# Mutating a nanobody against a Streptomyces SH3 domain-containing protein

The target is an SH3 domain-containing protein from Streptomyces, and the sequence here may represent just one domain.

Target sequence: MPTAAVAAPACTHPSHTNNSSSYGYVLVDALARRSGPSTSCDAYGYANRNAKVYFHCYVVGESIDGEPNWIWGRIEGTQQEGWFSMKYLNNRGVFTNHC

Starting nanobody (VHH): QVQLQESGGGLVQAGGSLRLSCVASGRISSDRIMVWFRQAPGKERKFVAAIEGGGTFYAESVKGRFTISRDNAKNTVHLQMNSLKPEDTAVYYCHSQNRAGPGGYWGKGTQVTVSS

The predicted pose of the binder on its target:
Amino acid sequence: MPTAAVAAPACTHPSHTNNSSSYGYVLVDALARRSGPSTSCDAYGYANRNAKVYFHCYVVGESIDGEPNWIWGRIEGTQQEGWFSMKYLNNRGVFTNHC
Amino acid sequence: QVQLQESGGGLVQAGGSLRLSCVASGRISSDRIMVWFRQAPGKERKFVAAIEGGGTFYAESVKGRFTISRDNAKNTVHLQMNSLKPEDTAVYYCHSQNRAGPGGYWGKGTQVTVSS
Repeated sequence: MPTAAVAAPACTHPSHTNNSSSYGYVLVDALARRSGPSTSCDAYGYANRNAKVYFHCYVVGESIDGEPNWIWGRIEGTQQEGWFSMKYLNNRGVFTNHC
Repeated sequence: QVQLQESGGGLVQAGGSLRLSCVASGRISSDRIMVWFRQAPGKERKFVAAIEGGGTFYAESVKGRFTISRDNAKNTVHLQMNSLKPEDTAVYYCHSQNRAGPGGYWGKGTQVTVSS
């Protein structure tokens, strides 16, 4: 018997801090920066393809196509911060610390 | 599988207004993100506005001047563009994507030209 569709996890708002020196670039035309690490969270806005994002720290959140990590980051040259799925950022490097 | 068709572009003087429409040929779930992008000659395609579950979002360059809206009953998204400037000149594209990110559909684009 088919079961009910699995909903995205409820939105949470984990603590975050800038404790990493890594960065990456947006791989898609519009990547949401969200209020929490789930698609159930409201977006603050969207980053353009190739935007540089400084990675402040990461948490485990909603898995996006097998990628469970979300980054709290800031778009270079702006004050625009938020949670980004790491699935659509390059350079998911070893220098990104847990929040 | 949907196809998106933009309309409403044209030539307008600076300070003027235009209203773009994007009509989908098939059902679009109300939980998809509908986005307007624009591409000026020789430039990369840039985000303009998005509507997601009733929330609206704008690039800084258009905040206060542009308004995105969605009519789910008609599978239509609109972009009301007021106080137009020459730098708004571009091909405007409608895009539909899921909340997680890419994998969406693109329209063919509609030209907006703002003369001084």

The site combines strand residues, including target A30, R34 and Y46, with loop residues such as D29, T39, D42 and Y88. The nanobody meets it with its framework and binding loops (CDR1 to CDR3). Numbering is sequential along each chain, not an antibody scheme.

Every structure and binding outcome here is computed, and nothing has been measured. A script picks the mutations, always in the nanobody, and each variant is compared with its parent, the best design so far.

## A100Y and G101D

In CDR3, A100 rests against target I64, while G101 grazes Y88. Is there room for larger side chains?

Result: The variant ranks far worse. Y100 trades I64 for contact with target T39 and a backbone hydrogen bond to Y88, while binder R99 loses its backbone bond to target R34. The added bulk may displace the loop.

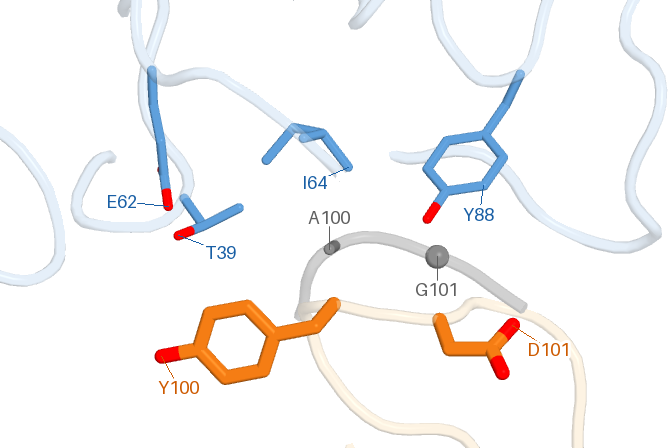
A100Y and G101D near target T39, I64 and Y88, with old side chains gray, new ones orange and target residues blue. Each close-up shows one of several predicted models, with close polar atoms joined by dashes; a bond that most other predictions lack is treated as absent in the text.

## F57Y and R99M

F57 in CDR2 lies along target A43 through Y46. R99 in CDR3 hydrogen-bonds to the target backbone at T39 and C41, and through its own backbone to the like-charged R34. What do a hydroxyl and a neutral chain do here?

Result: The modelled interaction gets weaker. Y57 loses target Y44 and G45, and M99 drops the T39 and C41 bonds. Removing the repulsion apparently fails to compensate.

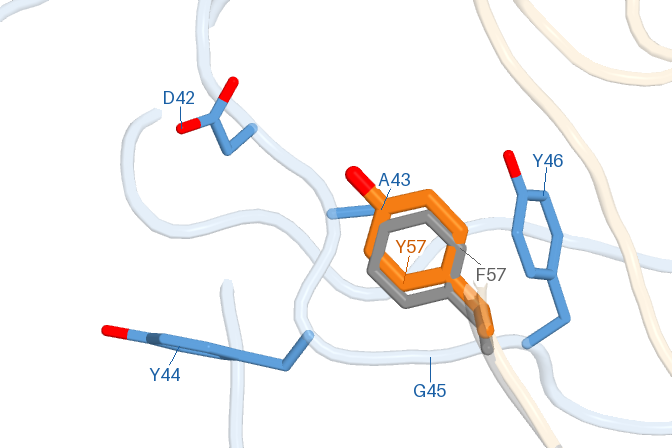
F57Y beside target A43, Y44, G45 and Y46.

## E52D

E52 in CDR2 forms a salt bridge with target R34 and a hydrogen bond with Y46. Can a shorter acid substitute?

Result: Predicted affinity decreases sharply, and the nanobody has no reliable placement. Aspartate keeps the charge but is one methylene shorter, so reach probably matters.

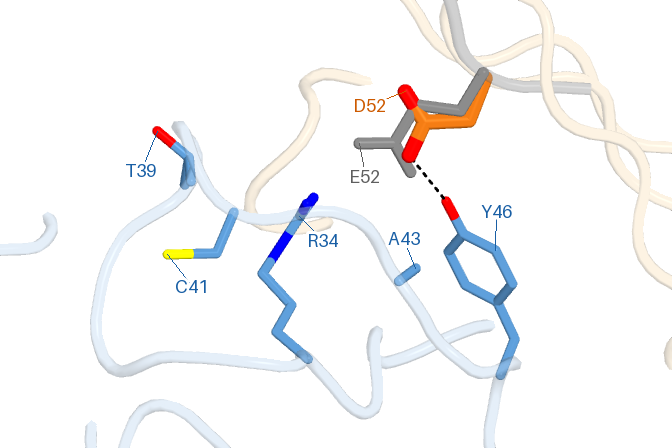
E52D with target R34 and Y46.

## P102Y

P102 in CDR3 sits against target V28 and Y88. How does an aromatic ring compare?

Result: This variant ranks better and becomes the parent. Y102 only brushes target Y88, but binder A100 gains a backbone hydrogen bond to that residue. Removing proline's constraint may let the loop settle.

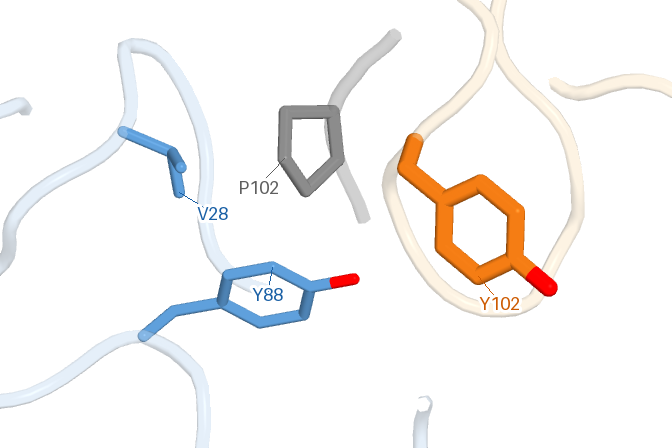
P102Y near target V28 and Y88.

## R99G

R99 contacts target T39 and bonds to its backbone, yet puts positive charge near R34. What happens without the side chain?

Result: The mutation is computed to be strongly unfavorable, leaving the binding position uncertain. Arginine's contacts likely outweigh its repulsion, and glycine may also loosen the loop.

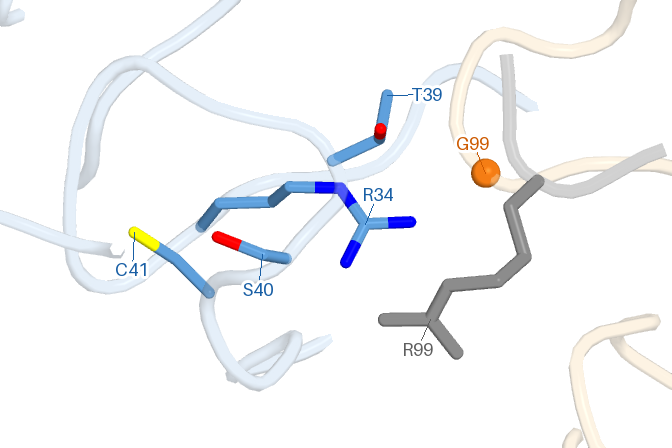
R99G near target R34 and T39.

## E52Q, F57Y, R99E and G101W

Binder E52 pairs with target R34, F57 covers Y44 and Y46, R99 holds T39, and G101 skims Y88. Can the charges be rearranged while bulk is added?

Result: The design ranks much worse, with no dependable docking. Glutamine cannot form the salt bridge, but any of these mutations could contribute.

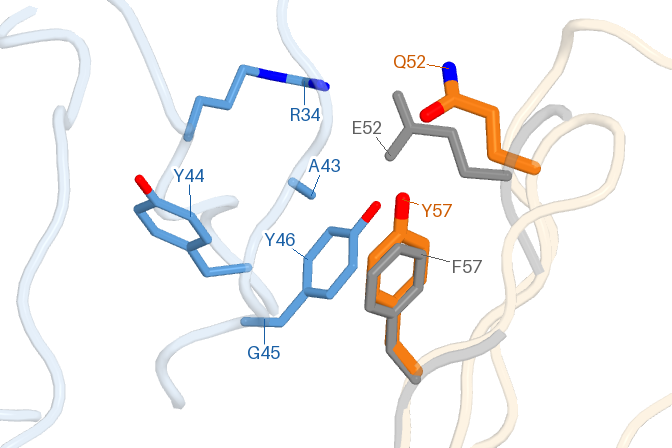
F57Y and E52Q laid onto the parent's pose, with target R34, Y44 and Y46.

## R99T and Y102R

R99 reaches target T39, while Y102 lightly meets Y88. Can the arginine move along CDR3?

Result: The modelled interaction gets much weaker, and no clear arrangement emerges. Threonine may be too short for arginine's role, although R102 is not tested alone.

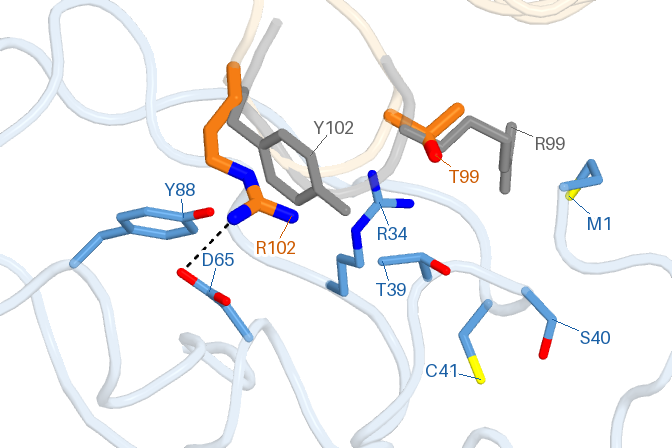
R99T and Y102R with target R34, T39, D65 and Y88.

## S30D, E52S, G53E and A100G

Binder S30 (CDR1) and G53 (CDR2) have no lasting target contacts. E52 pairs with target R34, and A100 touches I64 and Y88. Can acids elsewhere replace E52?

Result: Predicted affinity falls steeply, and placement becomes unreliable. The new acids apparently cannot rescue this combination, which also removes the methyl group that meets target I64.

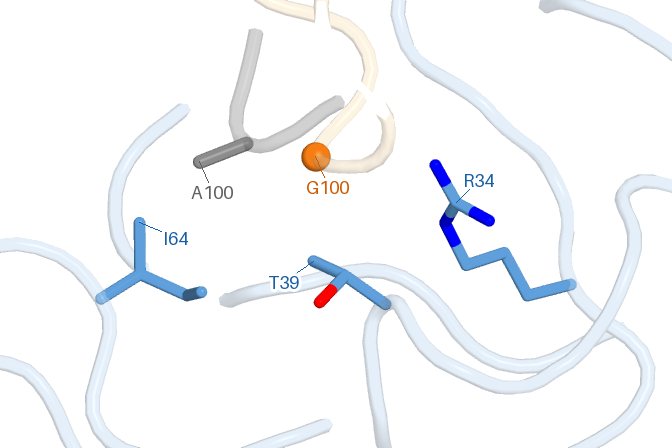
A100G near target R34, T39 and I64.

## R99M and G101L

R99 bonds to target T39, and G101 sits at the edge of Y88. Does a more hydrophobic CDR3 suit this surface?

Result: The pair ranks far worse and finds no convincing fit. M99 stays docked in the earlier F57Y variant, so L101 or the changed surroundings may add to the cost.

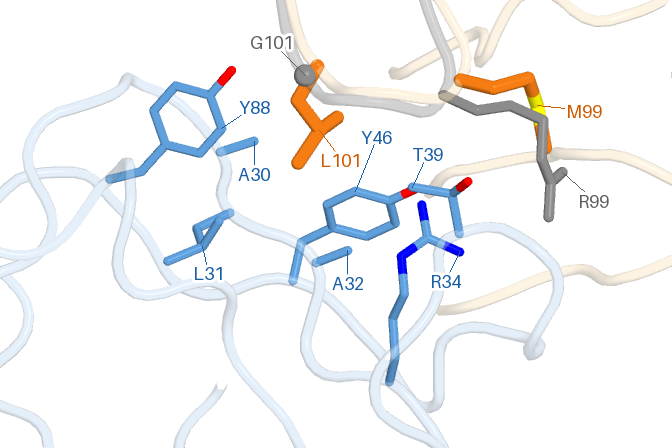
R99M and G101L with target R34, T39 and Y88.

## G55R and Y102D

G55 in CDR2 makes no stable contact, and Y102 just grazes target Y88. What does adding a charge at each do?

Result: Predicted affinity increases, making this the parent. R55 lies against the acidic target D42 and hydrogen-bonds to the A43 backbone. D102 bonds to Y88, though it approaches the like-charged D65. Binder Q97 regains its starting bond to target A30, while binder E44 and A100 lose bonds to target N50 and Y88. Either mutation could drive the gain.

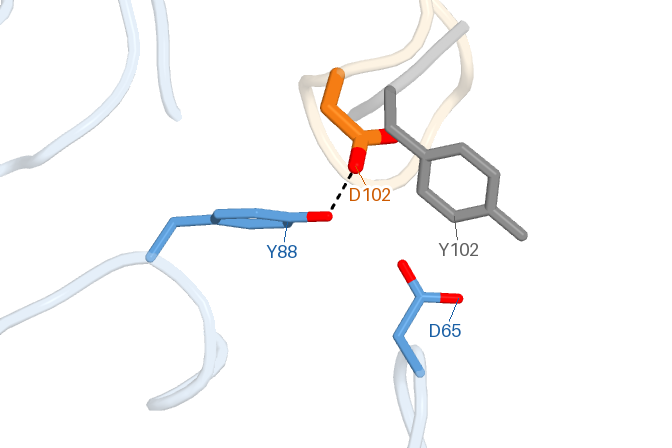
Y102D with target D65 and Y88.

## E52S and D102Y

E52 bridges to target R34 and Y46, while D102 bonds to Y88. Are these acids replaceable?

Result: This variant is computed to be highly unfavorable, without a trustworthy binding geometry. An earlier parent carries Y102, which makes losing E52 the likelier cause.

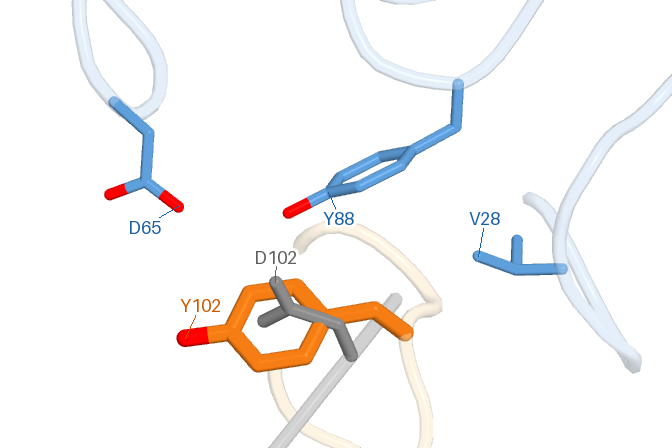
D102Y laid onto the parent's pose, near target V28, D65 and Y88.

## R55H, F57N, R99I and G101E

Binder R55 meets target D42, F57 covers A43 through Y46, R99 holds T39, and G101 skims V28 and A30. Can both loops be remodelled together?

Result: The ranking drops a long way, and the docking is unresolved. Two arginines and an aromatic contact disappear at once, so no single cause stands out.

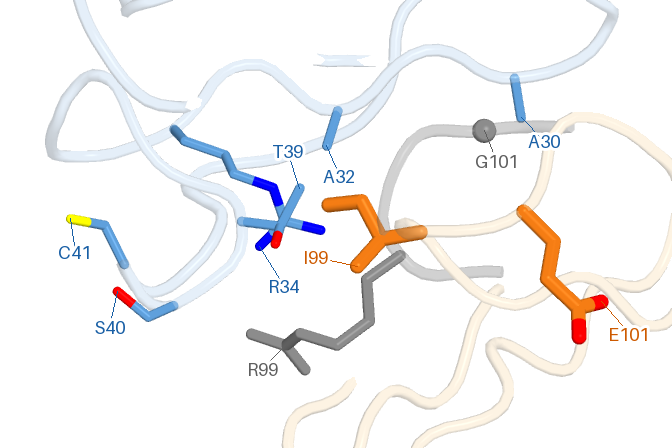
R99I and G101E laid onto the parent's pose, with target A30, R34 and T39.

## E52W, R55F, F57H and R99K

E52 pairs with target R34, R55 with D42, F57 with the strand around Y46, and R99 with T39. How do new rings and a lysine fare?

Result: The modelled interaction weakens greatly, with no settled orientation. Losing the E52 salt bridge is a plausible cause, and the lysine cannot be judged separately.

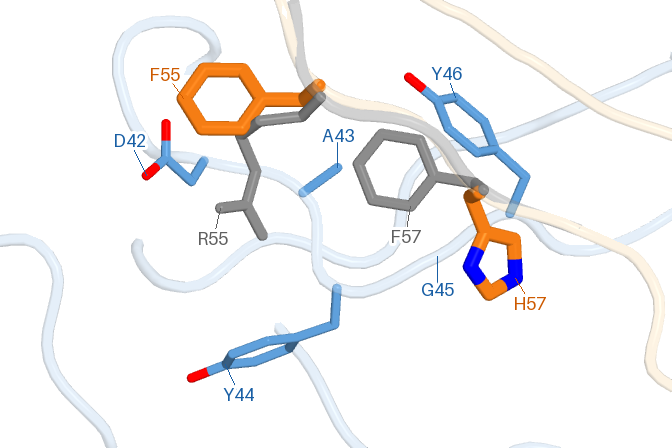
F57H and R55F laid onto the parent's pose, along target D42 through Y46.

## A50H and A100I

A50 in CDR2 touches target Y46, and A100 touches I64. Can these small residues grow?

Result: The variant ranks far worse, and the nanobody shifts. H50 hydrogen-bonds to target A43 and Y46, and I100 keeps I64 and bonds to Y88. However, binder I33 leaves target Y46, F37 leaves D29, and F47 loses its bond to N48. The new contacts seem to come at the expense of the overall fit.

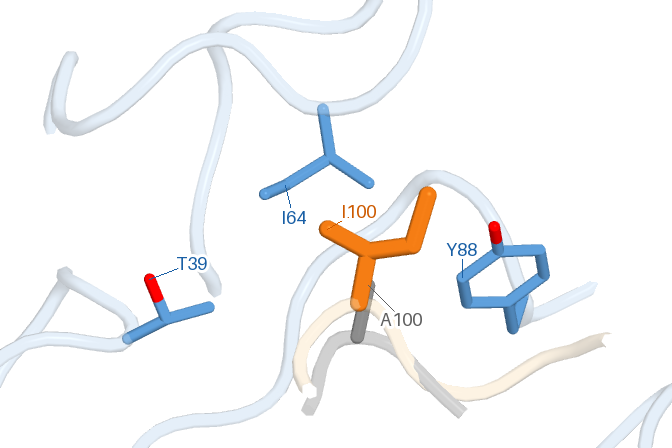
A100I with target T39, I64 and Y88.

## F57I and Q97V

F57 spans target A43 through Y46, and Q97 in CDR3 hydrogen-bonds to the A30 backbone. Will branched hydrophobic residues serve?

Result: Predicted affinity decreases substantially. I57 only skims the strand and V97 makes no lasting contact, although binder R55 gains a salt bridge to target D42. Both the flat ring and the polar amide may be missed.

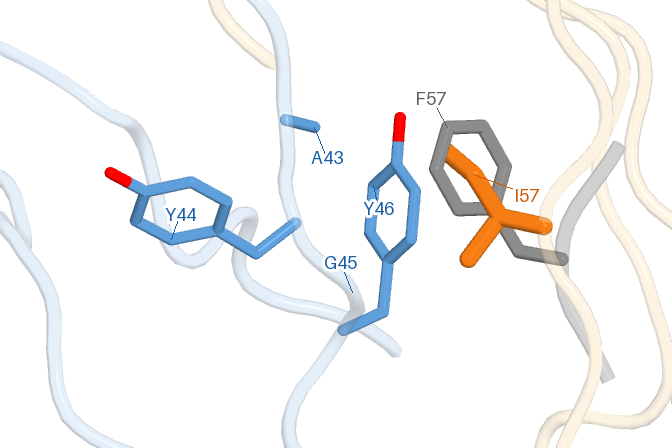
F57I beside target A43 through Y46.

## I33T, R99K, G101T and D102Y

I33 in CDR1 touches target Y46, and R99 holds T39. G101 skims V28 and A30, while D102 bonds to Y88 near D65. What does this combination do?

Result: The modelled interaction gets stronger, and all four mutations carry forward. T33 keeps target Y46, and K99 keeps T39. Y102 now nestles against V28, L31 and Y88 and hydrogen-bonds to the A32 backbone. The backbones of binder A100 and T101 bond to target Y88, and R55 forms a salt bridge with D42, though contacts with A43, G45 and I64 thin out or vanish. A better-seated CDR3 may explain the gain, but no mutation is isolated.

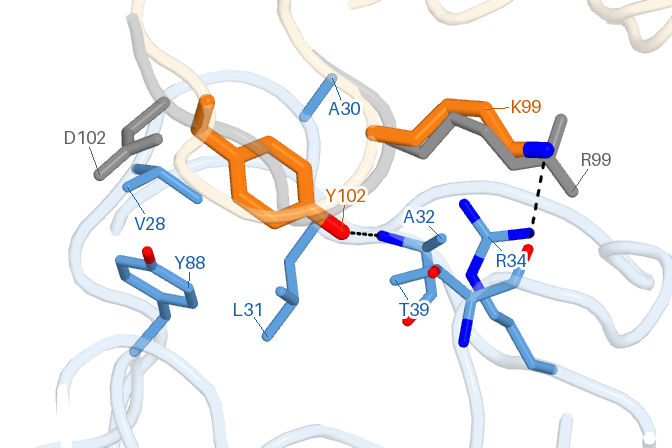
D102Y and R99K with target V28, L31, A32, R34, T39 and Y88.

## A50I and K99S

A50 sits against target Y46, and K99 bonds to the T39 backbone. Can one grow while the other shrinks?

Result: The pair is computed to be very unfavorable, leaving the complex poorly defined. Isoleucine may crowd Y46, and serine probably cannot reach T39.

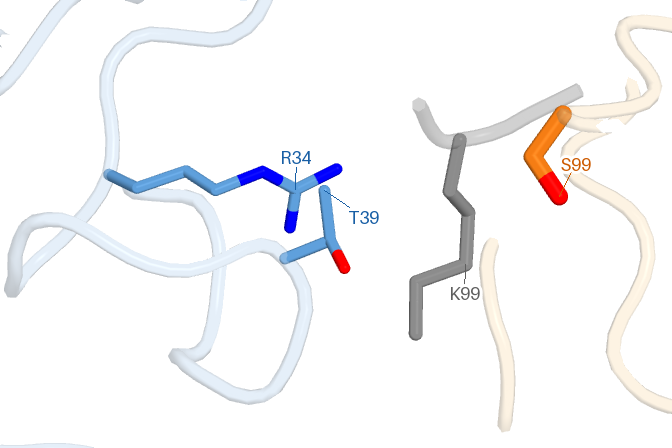
K99S laid onto the parent's pose, with target R34 and T39.

## Q97G

Q97 hydrogen-bonds to the backbone of target A30. Is its side chain dispensable?

Result: This single mutation ranks far worse, and the predicted placement becomes unreliable. Glutamine likely anchors the base of CDR3, though glycine's flexibility could also contribute.

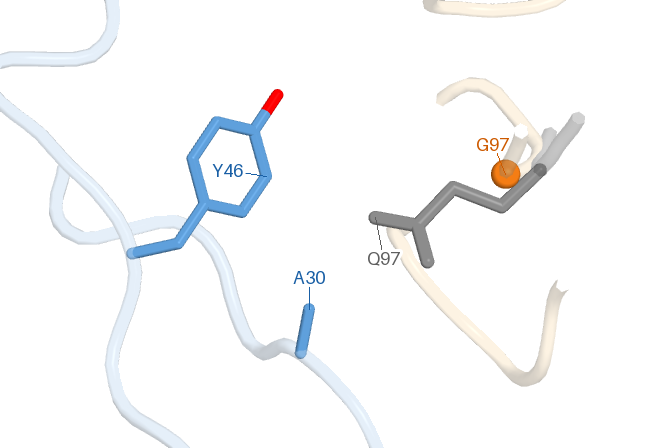
Q97G near target A30 and Y46.

## E52D and Y102N

E52 links target R34 and Y46, while Y102 lies among V28, L31 and Y88. Can shorter side chains do these jobs?

Result: Predicted affinity drops sharply, with no credible docking. E52D has this effect alone in an earlier parent, so the cost of Y102N remains unclear.

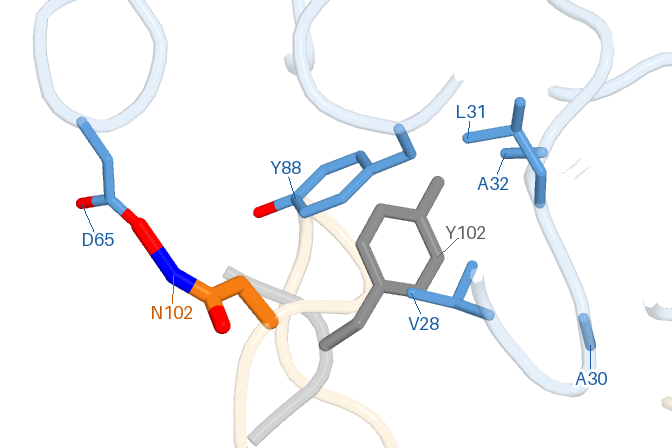
Y102N with target V28, L31, A32 and Y88.

## The final design

The best design carries I33T, G55R, R99K, G101T and P102Y. It ranks far better than the start, and its interface is predicted with confidence.

Final sequence: QVQLQESGGGLVQAGGSLRLSCVASGRISSDRTMVWFRQAPGKERKFVAAIEGGRTFYAESVKGRFTISRDNAKNTVHLQMNSLKPEDTAVYYCHSQNKATYGGYWGKGTQVTVSS

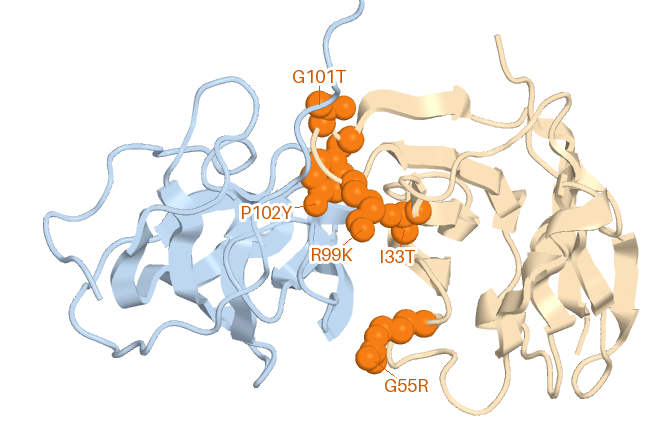
The final complex, with the target pale blue, the binder pale orange and side chains that differ from the start as orange spheres.

## What this target wants

The predictions favor glutamate at binder position 52, long enough to reach both target R34 and Y46, and glutamine at 97 to meet the A30 backbone. At 99 they favor a long hydrogen-bond donor, arginine or lysine, for T39, despite the nearby R34. Single mutations support all three positions.

Around target Y46, the favored designs keep a small alanine at 50 and a flat phenylalanine at 57, and have arginine at 55 facing D42. Near target Y88, they combine a small residue at 100, threonine at 101 and tyrosine at 102. Apart from P102Y, this evidence comes from combined mutations. Framework F37, R45, F47 and W106 hold target D29, A30, Y46 and N48, but are never varied.

The predictions argue against replacing E52, even with aspartate, and against stripping the side chains from 97 or 99. More tentatively, they disfavor bulk at 50 and 100, where new contacts may unseat existing ones.